# Fitting a nanobody to a SusE domain

The site on this target, a SusE outer membrane protein domain-containing protein from Flavobacteriia, poses a mixed chemical problem. Its strands expose hydrophobic side chains among polar ones, while its loops offer backbone carbonyls and acidic groups. A binder has to cover the greasy parts while replacing the hydrogen bonds that the polar parts make with water.

Target: MSKYNYTLFLLLFLIISCQEIINEENISNDTIQLLAPTNDAILATKQKISFNWEFLSGATNYQLQIATPNFAAANQIVLDTLIGGNDFAVDSLAAKSYEWRVKGFNSAFETAYTSNAFSVE

Starting nanobody: QVQLVESGGGLVQPGGSLRLSCAASGSLFNILLMGWYRQAPGEQRESVASMFSNGIITYADSVKGRFTISRDNAKNTVALQMNSLKPEDTAVYYCHARRLGFEGSTQYWGQGTQVTVSS

Predicted structure:
């Protein structure tokens, strides 16, 4: 009984001594909720295209990227920019397949990208 | 690679002011943000102020209204003007930068400069 109490006591001390070094909200395991275009959306050519996502608590900036046909086999990176809000619009896109993705940042942490595919026809 | 060198630390009385400067050198393309962190002995390292490349600035609540971050793009420097200093501002202050890559970012840290606020 007493030797198990020593073991528990040591584990508690180890936990207490491991403090956070960076004082920022750790968003690295959070996910960006993409709103529009929805995955596999089909959009008309010659129209304004709006990209929207939900704000993430703890994120102060976002990176928005668009690739054609997708990021894994990209022929072109159509857009790569920082956005302080939760939306961005482009005037129009050529009739092709696309992928768009967003990640969030604060000073110390970032999310993974969240992606949707869409096409313009 | 990015190198960051801080200057301007020192000893100051409560209520006094200091101006920290950070010179950045190396590959300065795609810098997401530059800013300042601080750490007192026995404390966690905390964000003080950050400036993103698109102009968004953030401050820790404890320094709002007293500290001002600014940059000089011609000299690739970022500065922290610290006014109305308090003993609790005593810490090592680190210049910090993040460079955007395609998949993620890389963080860079200076060696730190000591700020001591004491009578």
């Amino acid at each position: 009984m007493s030797k198990y109490n020593y073991t528990l006591f040591l584990l508690l001390f180890l936990i207490i001594s491991c403090q956070e070094i960076i004082n920022e909200e750790n968003i690295s395991n959070d996910t960006i909720q993409l709103l529009a275009p929805t995955n596999d959306a089909i959009l008309a050519t010659k129209q304004k295209i709006s990209f929207n996502w939900e704000f993430l608590s703890g994120a102060t900036n976002y990176q928005l990227q668009i690739a054609t046909p997708n990021f894994a086999a990209a022929n072109q990176i159509v857009l790569d920019t920082l956005i302080g809000g939760n939306d961005f619009a482009v005037d129009s896109l050529a009739a092709k397949s696309y992928e768009w993705r967003v990640k969030g940042f604060n000073s110390a942490f970032e999310t993974a990208y969240t992606s949707n595919a869409f096409s313009v026809e | 690679q990015v190198q960051l060198v801080e200057s301007g630390g020192g000893l100051v009385q409560p209520g006094g002011s200091l101006r920290l400067s950070c010179a950045a050198s190396g590959s300065l393309f795609n810098i997401l943000l530059m800013g300042w962190y601080r750490q007192a002995p026995g404390e966690q390292r905390e964000s003080v102020a950050s400036m993103f490349s698109n102009g968004i600035i953030t401050y820790a609540d404890s320094v709002k209204g007293r500290f001002t971050i600014s940059r000089d793009n011609a000299k690739n420097t970022v500065a922290l003007q610290m006014n109305s200093l308090k003993p609790e501002d005593t810490a090592v202050y680190y210049c910090h930068a993040r460079r955007l890559g395609f998949e993620g970012s890389t963080q860079y840290w200076g060696q730190g400069t000591q700020v001591t606020v004491s009578s």

All structures here are models, and all binding effects are predictions drawn from them, not measurements. Numbering is sequential along each chain. Mutations are always in the nanobody, and each mutant is built on and compared with the reference, the best design so far.

## 1. F52H+I56S

The prediction for F52H+I56S is a large setback. In CDR2, Phe52 originally rests against target Asn61 and Asn106, and Ile56 against target Gly84. The mutant yields no reliable binding geometry. Lost hydrophobic surface is a plausible cause, but the mutations cannot be judged separately.

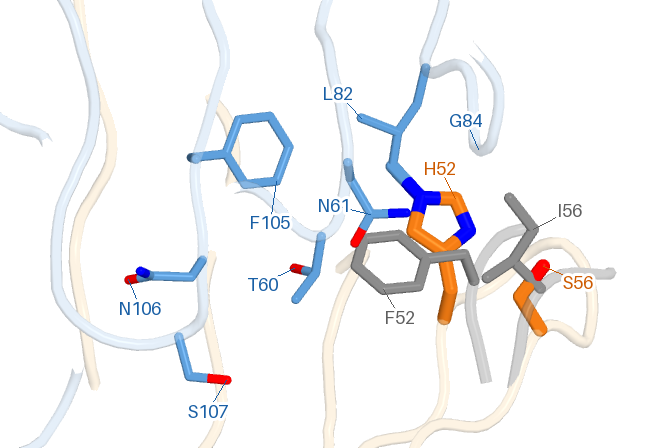
F52H+I56S near target Asn61, Gly84 and Asn106, with old side chains gray, new ones orange and target residues blue. Only one of the repeated predictions is pictured each time, with dashes for its possible hydrogen bonds; the text counts only contacts that most of the models share.

## 2. F29D

As a variant of the reference, F29D is predicted to bind more strongly, and it becomes the new reference. Neither residue at this CDR1 position keeps in contact with the target, although nanobody Phe52 now reaches target Phe105. The effect may be indirect, perhaps through loop shape.

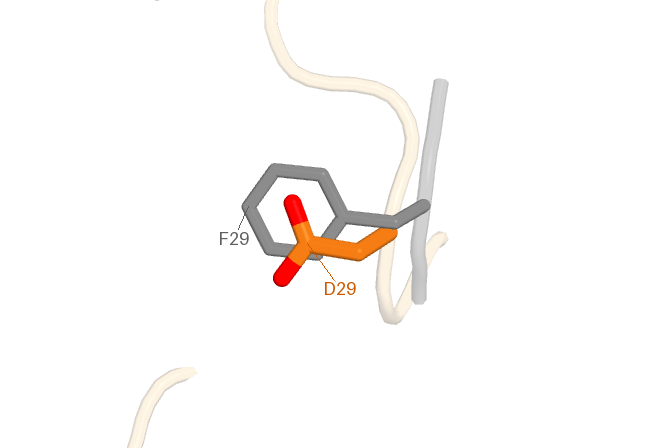
F29D, with no target residue close enough to draw.

## 3. I56T

Against the reference, I56T loses on predicted affinity. Threonine trades contact with target Gly84 for a hydrogen bond to target Asn61, and nanobody Phe52 loses target Phe105. The new bond apparently fails to repay the lost packing.

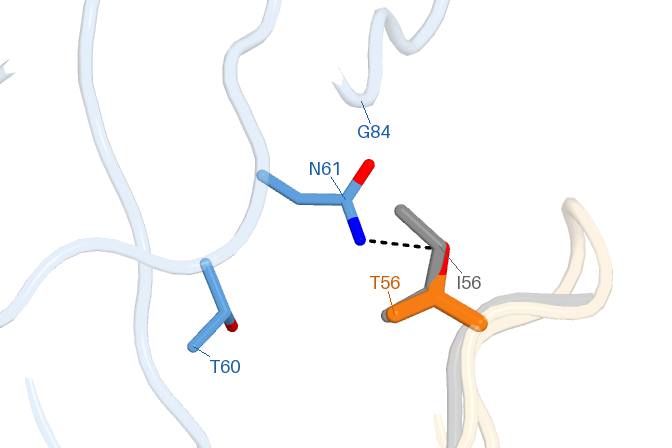
I56T near target Thr60, Asn61 and Gly84.

## 4. R98L

The R98L mutant is classed as strongly affinity-reducing in the models. Arg98 in CDR3 hydrogen-bonds to the backbone of target Asn106, Ser107 and Phe109 and forms a salt bridge with target Glu110. Leucine, lacking both charge and side-chain donors, only grazes Asn106, which probably explains the loss.

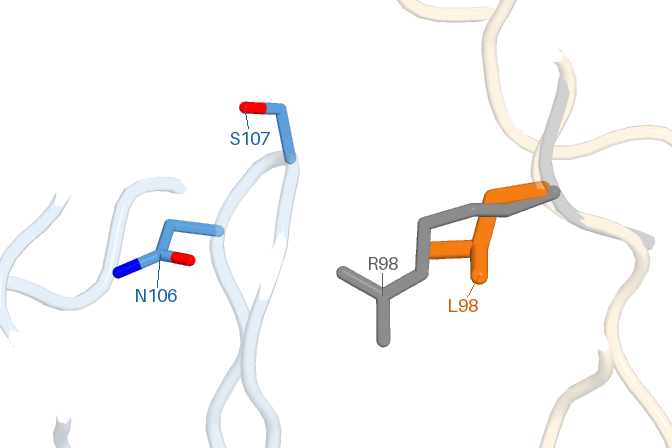
R98L near target Asn106 and Ser107, with the old binder laid onto the new pose.

## 5. F102M+Q107H

F102M+Q107H is a predicted improvement, and both CDR3 mutations carry forward. Met102, like the phenylalanine in the reference, only skims target Arg101 and Tyr113. His107 lies against target Ala108, whose backbone Gln107 hydrogen-bonded. These modest changes do not show which mutation helps.

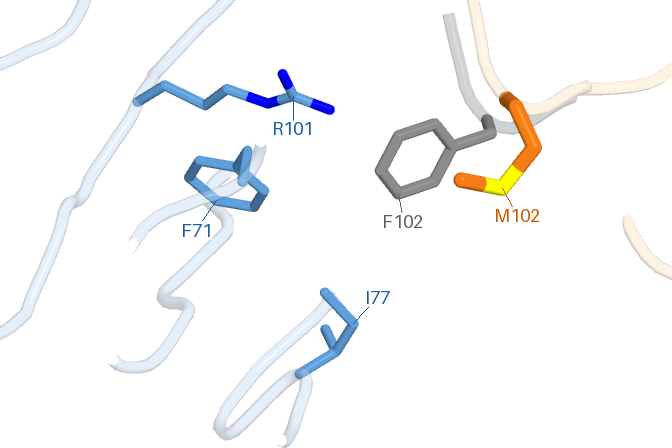
F102M near target Phe71, Ile77 and Arg101.

## 6. L33A

L33A is expected to be a far weaker binder than the reference. Leu33 in CDR1 leans on target Ser107, whereas alanine makes no lasting contact. Nanobody Ile56 also leaves target Gly84, suggesting that leucine helps position its neighbours.

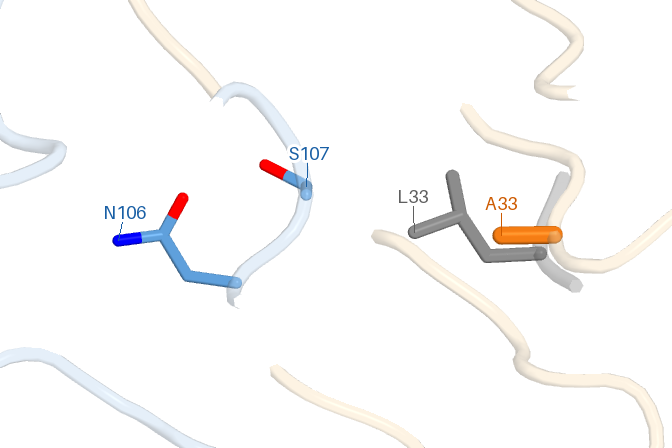
L33A near target Asn106 and Ser107.

## 7. L100N+G104H

Against the reference, L100N+G104H roughly ties on predicted affinity and is not kept. In CDR3, Asn100 exchanges leucine's contact with target Phe105 for a hydrogen bond to target Gln63, while position 104 stays peripheral. Target Arg101 gains a backbone hydrogen bond from nanobody Met102 and a salt bridge from nanobody Glu103. Gains and losses may cancel.

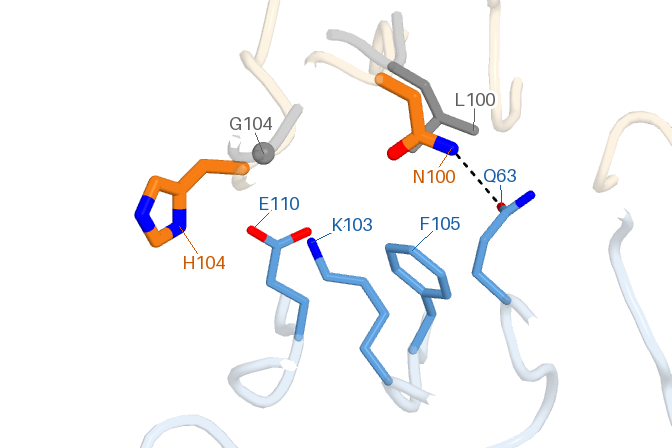
L100N+G104H near target Gln63, Lys103, Phe105 and Glu110.

## 8. L33D

L33D falls in the strongly affinity-reducing class, by prediction. Aspartate hardly reaches target Ser107, and nanobody Tyr37 loses its hydrogen bond to that serine. Nanobody Ile56 and His107 also lose contacts. Together with L33A, this suggests that position 33 needs hydrophobic bulk.

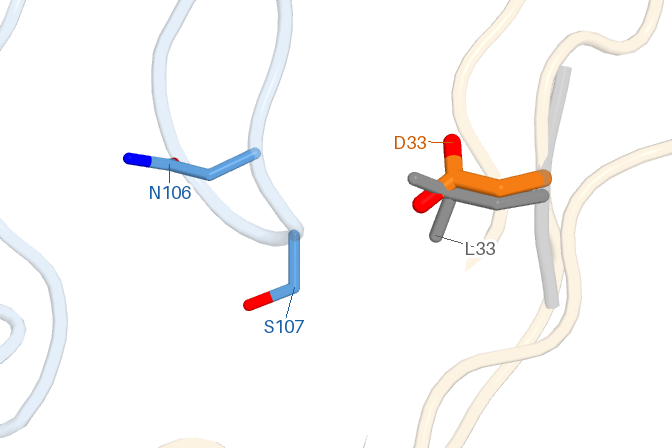
L33D near target Asn106 and Ser107.

## 9. F52R

For F52R, the computed result is a large setback. Phenylalanine covers target Asn61, Phe105 and Asn106, but with arginine the models settle on no dependable complex. A flexible, charged side chain probably suits this uncharged patch less well than a flat ring.

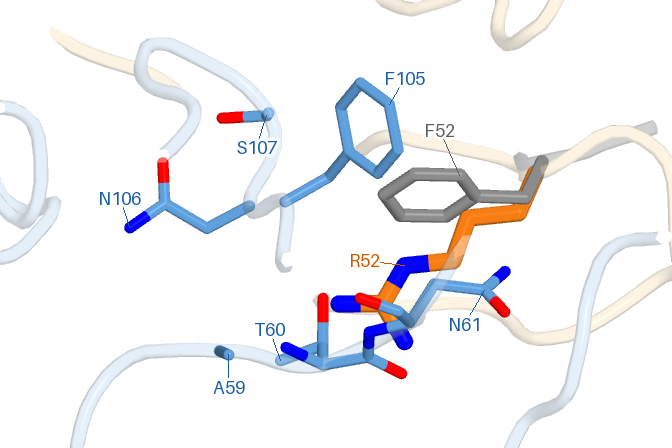
F52R near target Asn61, Phe105 and Asn106, with the mutant laid onto the earlier design's pose.

## 10. F52W+G104E

F52W+G104E is predicted to bind more strongly than the reference, which it replaces. Trp52 keeps phenylalanine's partners and extends to target Thr60, Leu82 and Ser107, while Glu104 remains marginal. Nanobody Met102 and Glu103 engage target Arg101, although nanobody Leu33, Ile56 and Thr58 lose contacts. The broader ring is an attractive explanation, but it is not tested alone.

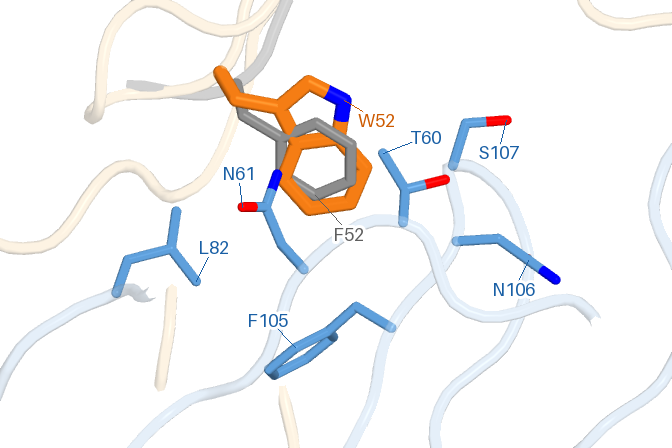
F52W near target Thr60, Asn61, Leu82, Phe105, Asn106 and Ser107.

## 11. H96L+E103Q

Against the reference, H96L+E103Q loses on modelled affinity. Either residue at CDR3 position 96 just brushes target Ser107. Gln103 keeps the backbone hydrogen bond to target Lys103 but, being neutral, gives up the salt bridge with target Arg101. That may contribute, though H96L could too.

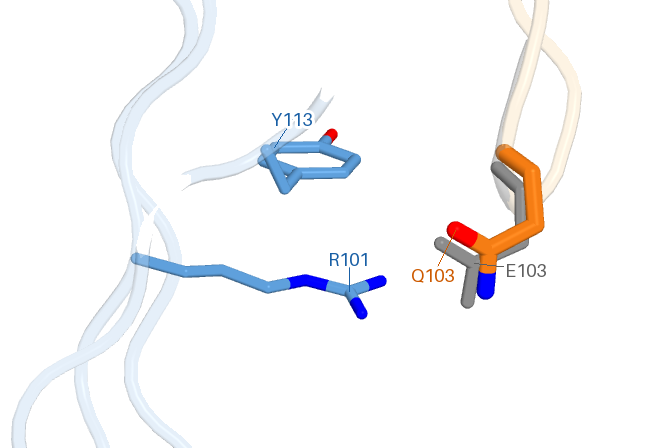
E103Q near target Arg101 and Tyr113.

## 12. S53I+H96E

The models class S53I+H96E as strongly affinity-reducing. Before and after, CDR2 position 53 scarcely meets target Leu82, and position 96 scarcely meets target Ser107. Nanobody Arg98 loses its hydrogen bond to the backbone of target Phe109. Glu96 might divert that arginine, but the contacts leave so large a loss unexplained.

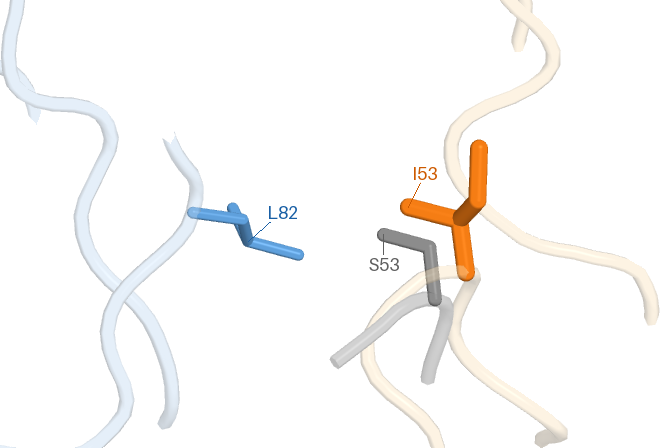
S53I near target Leu82.

## 13. L32V

L32V amounts to a predicted setback. Leu32 in CDR1 spans target Leu82 and Phe105, while valine reaches only Leu82, and nanobody Trp52 loses target Ser107. This hydrophobic patch seems to reward the longer side chain.

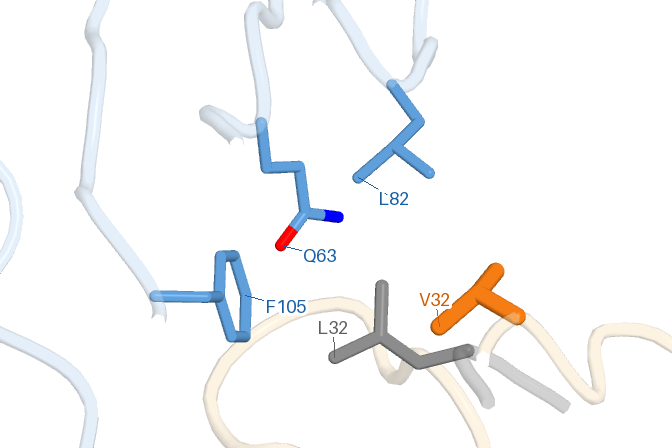
L32V near target Gln63, Leu82 and Phe105.

## 14. E104R

E104R is expected to bind about as well as the reference, so Glu104 stays. Glutamate lightly touches target Lys103 and Glu110, whereas arginine lies against Glu110 without forming a salt bridge. Charge apparently matters little at this position.

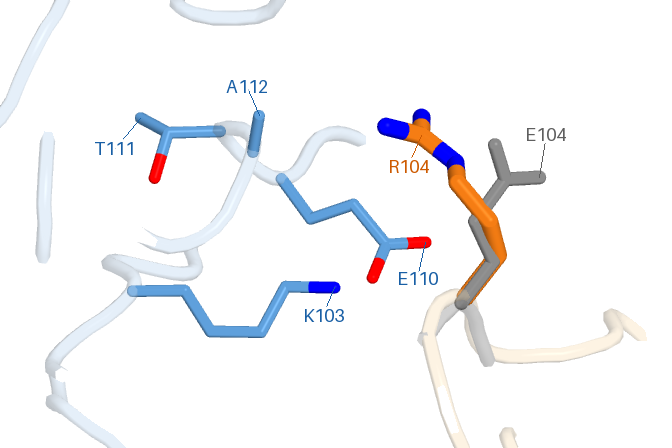
E104R near target Lys103 and Glu110.

## 15. N54Y

Against the reference, N54Y loses heavily on predicted affinity. Asn54 in CDR2 hydrogen-bonds to target Asn61 and touches target Leu82. Tyrosine keeps Leu82, adds target Thr81 and bonds to the backbone of target Asp80 instead. The small amide's pairing with Asn61 seems worth more than these additions.

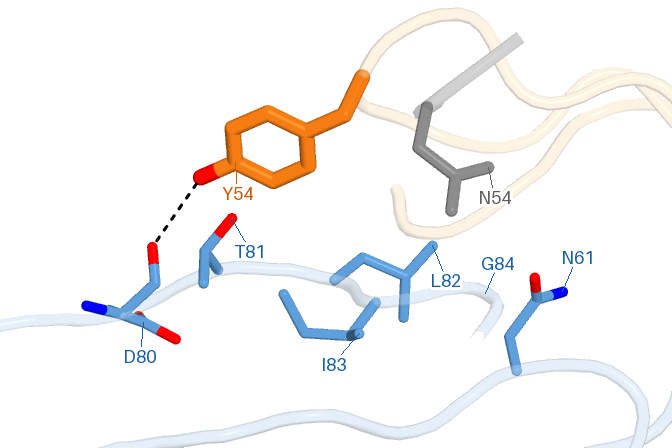
N54Y near target Asn61, Asp80, Thr81 and Leu82.

## 16. W52F+R98K

W52F+R98K is predicted to be strongly affinity-reducing. Phe52 gives up target Thr60, Leu82 and Ser107. Lys98 retains the salt bridge with target Glu110 and the backbone bonds to target Asn106 and Phe109, but loses the bond to Ser107. Arginine's branched donor group probably fits this loop better, though the smaller ring may share the responsibility.

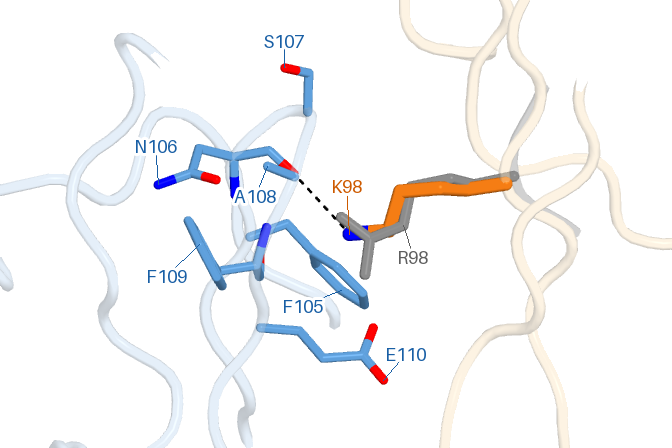
R98K near target Asn106, Ser107, Phe109 and Glu110.

## 17. T58I+M102F

The prediction for T58I+M102F is a setback. Ile58 in CDR2 sits more firmly on target Thr60 than threonine does. Phe102 trades methionine's backbone bond to target Arg101 for bonds to target Gln65 and Tyr113, and nestles against target Phe71 and Ile77. The added contacts do not explain the decline, and neither mutation is isolated.

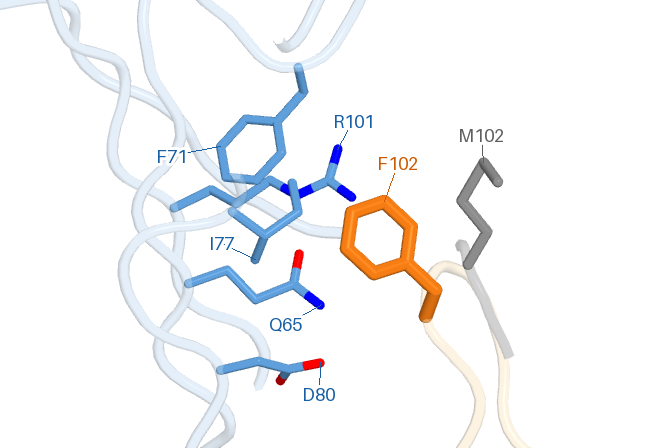
M102F near target Gln65, Phe71, Ile77 and Arg101.

## The resulting design

The best design is mutant 10, which carries F29D+F52W+F102M+G104E+Q107H. It is predicted to bind far better than the starting nanobody, and its interface is modelled with confidence.

Final nanobody: QVQLVESGGGLVQPGGSLRLSCAASGSLDNILLMGWYRQAPGEQRESVASMWSNGIITYADSVKGRFTISRDNAKNTVALQMNSLKPEDTAVYYCHARRLGMEESTHYWGQGTQVTVSS

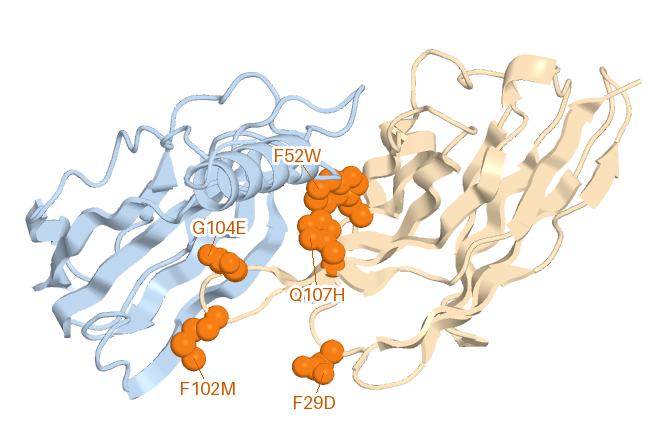
The final complex, with the target pale blue, the nanobody pale orange and side chains that differ from the start as orange spheres.

## What this target wants

The predictions favor a broad aromatic at nanobody position 52 and leucine at 32, together covering target Leu82 and Phe105. They favor arginine at 98 for the backbone of the target's Asn106–Phe109 loop and for its Glu110, and a small amide at 54 for target Asn61. Leucine at 33 and isoleucine at 56 seem to give useful hydrophobic support, even without steady contacts in the final model.

Nanobody Asp29 is favored, probably indirectly. The support for nanobody His96, Met102, Glu103 and His107 comes only from paired mutations, while position 104 accepts either charge. Framework Tyr37 and Ser47 hydrogen-bond to target Ser107 but remain untested.

The predictions argue against shrinking positions 32 or 33, placing aspartate at 33 or arginine at 52, putting a bulky ring at 54, and removing the hydrogen-bond donors at 98.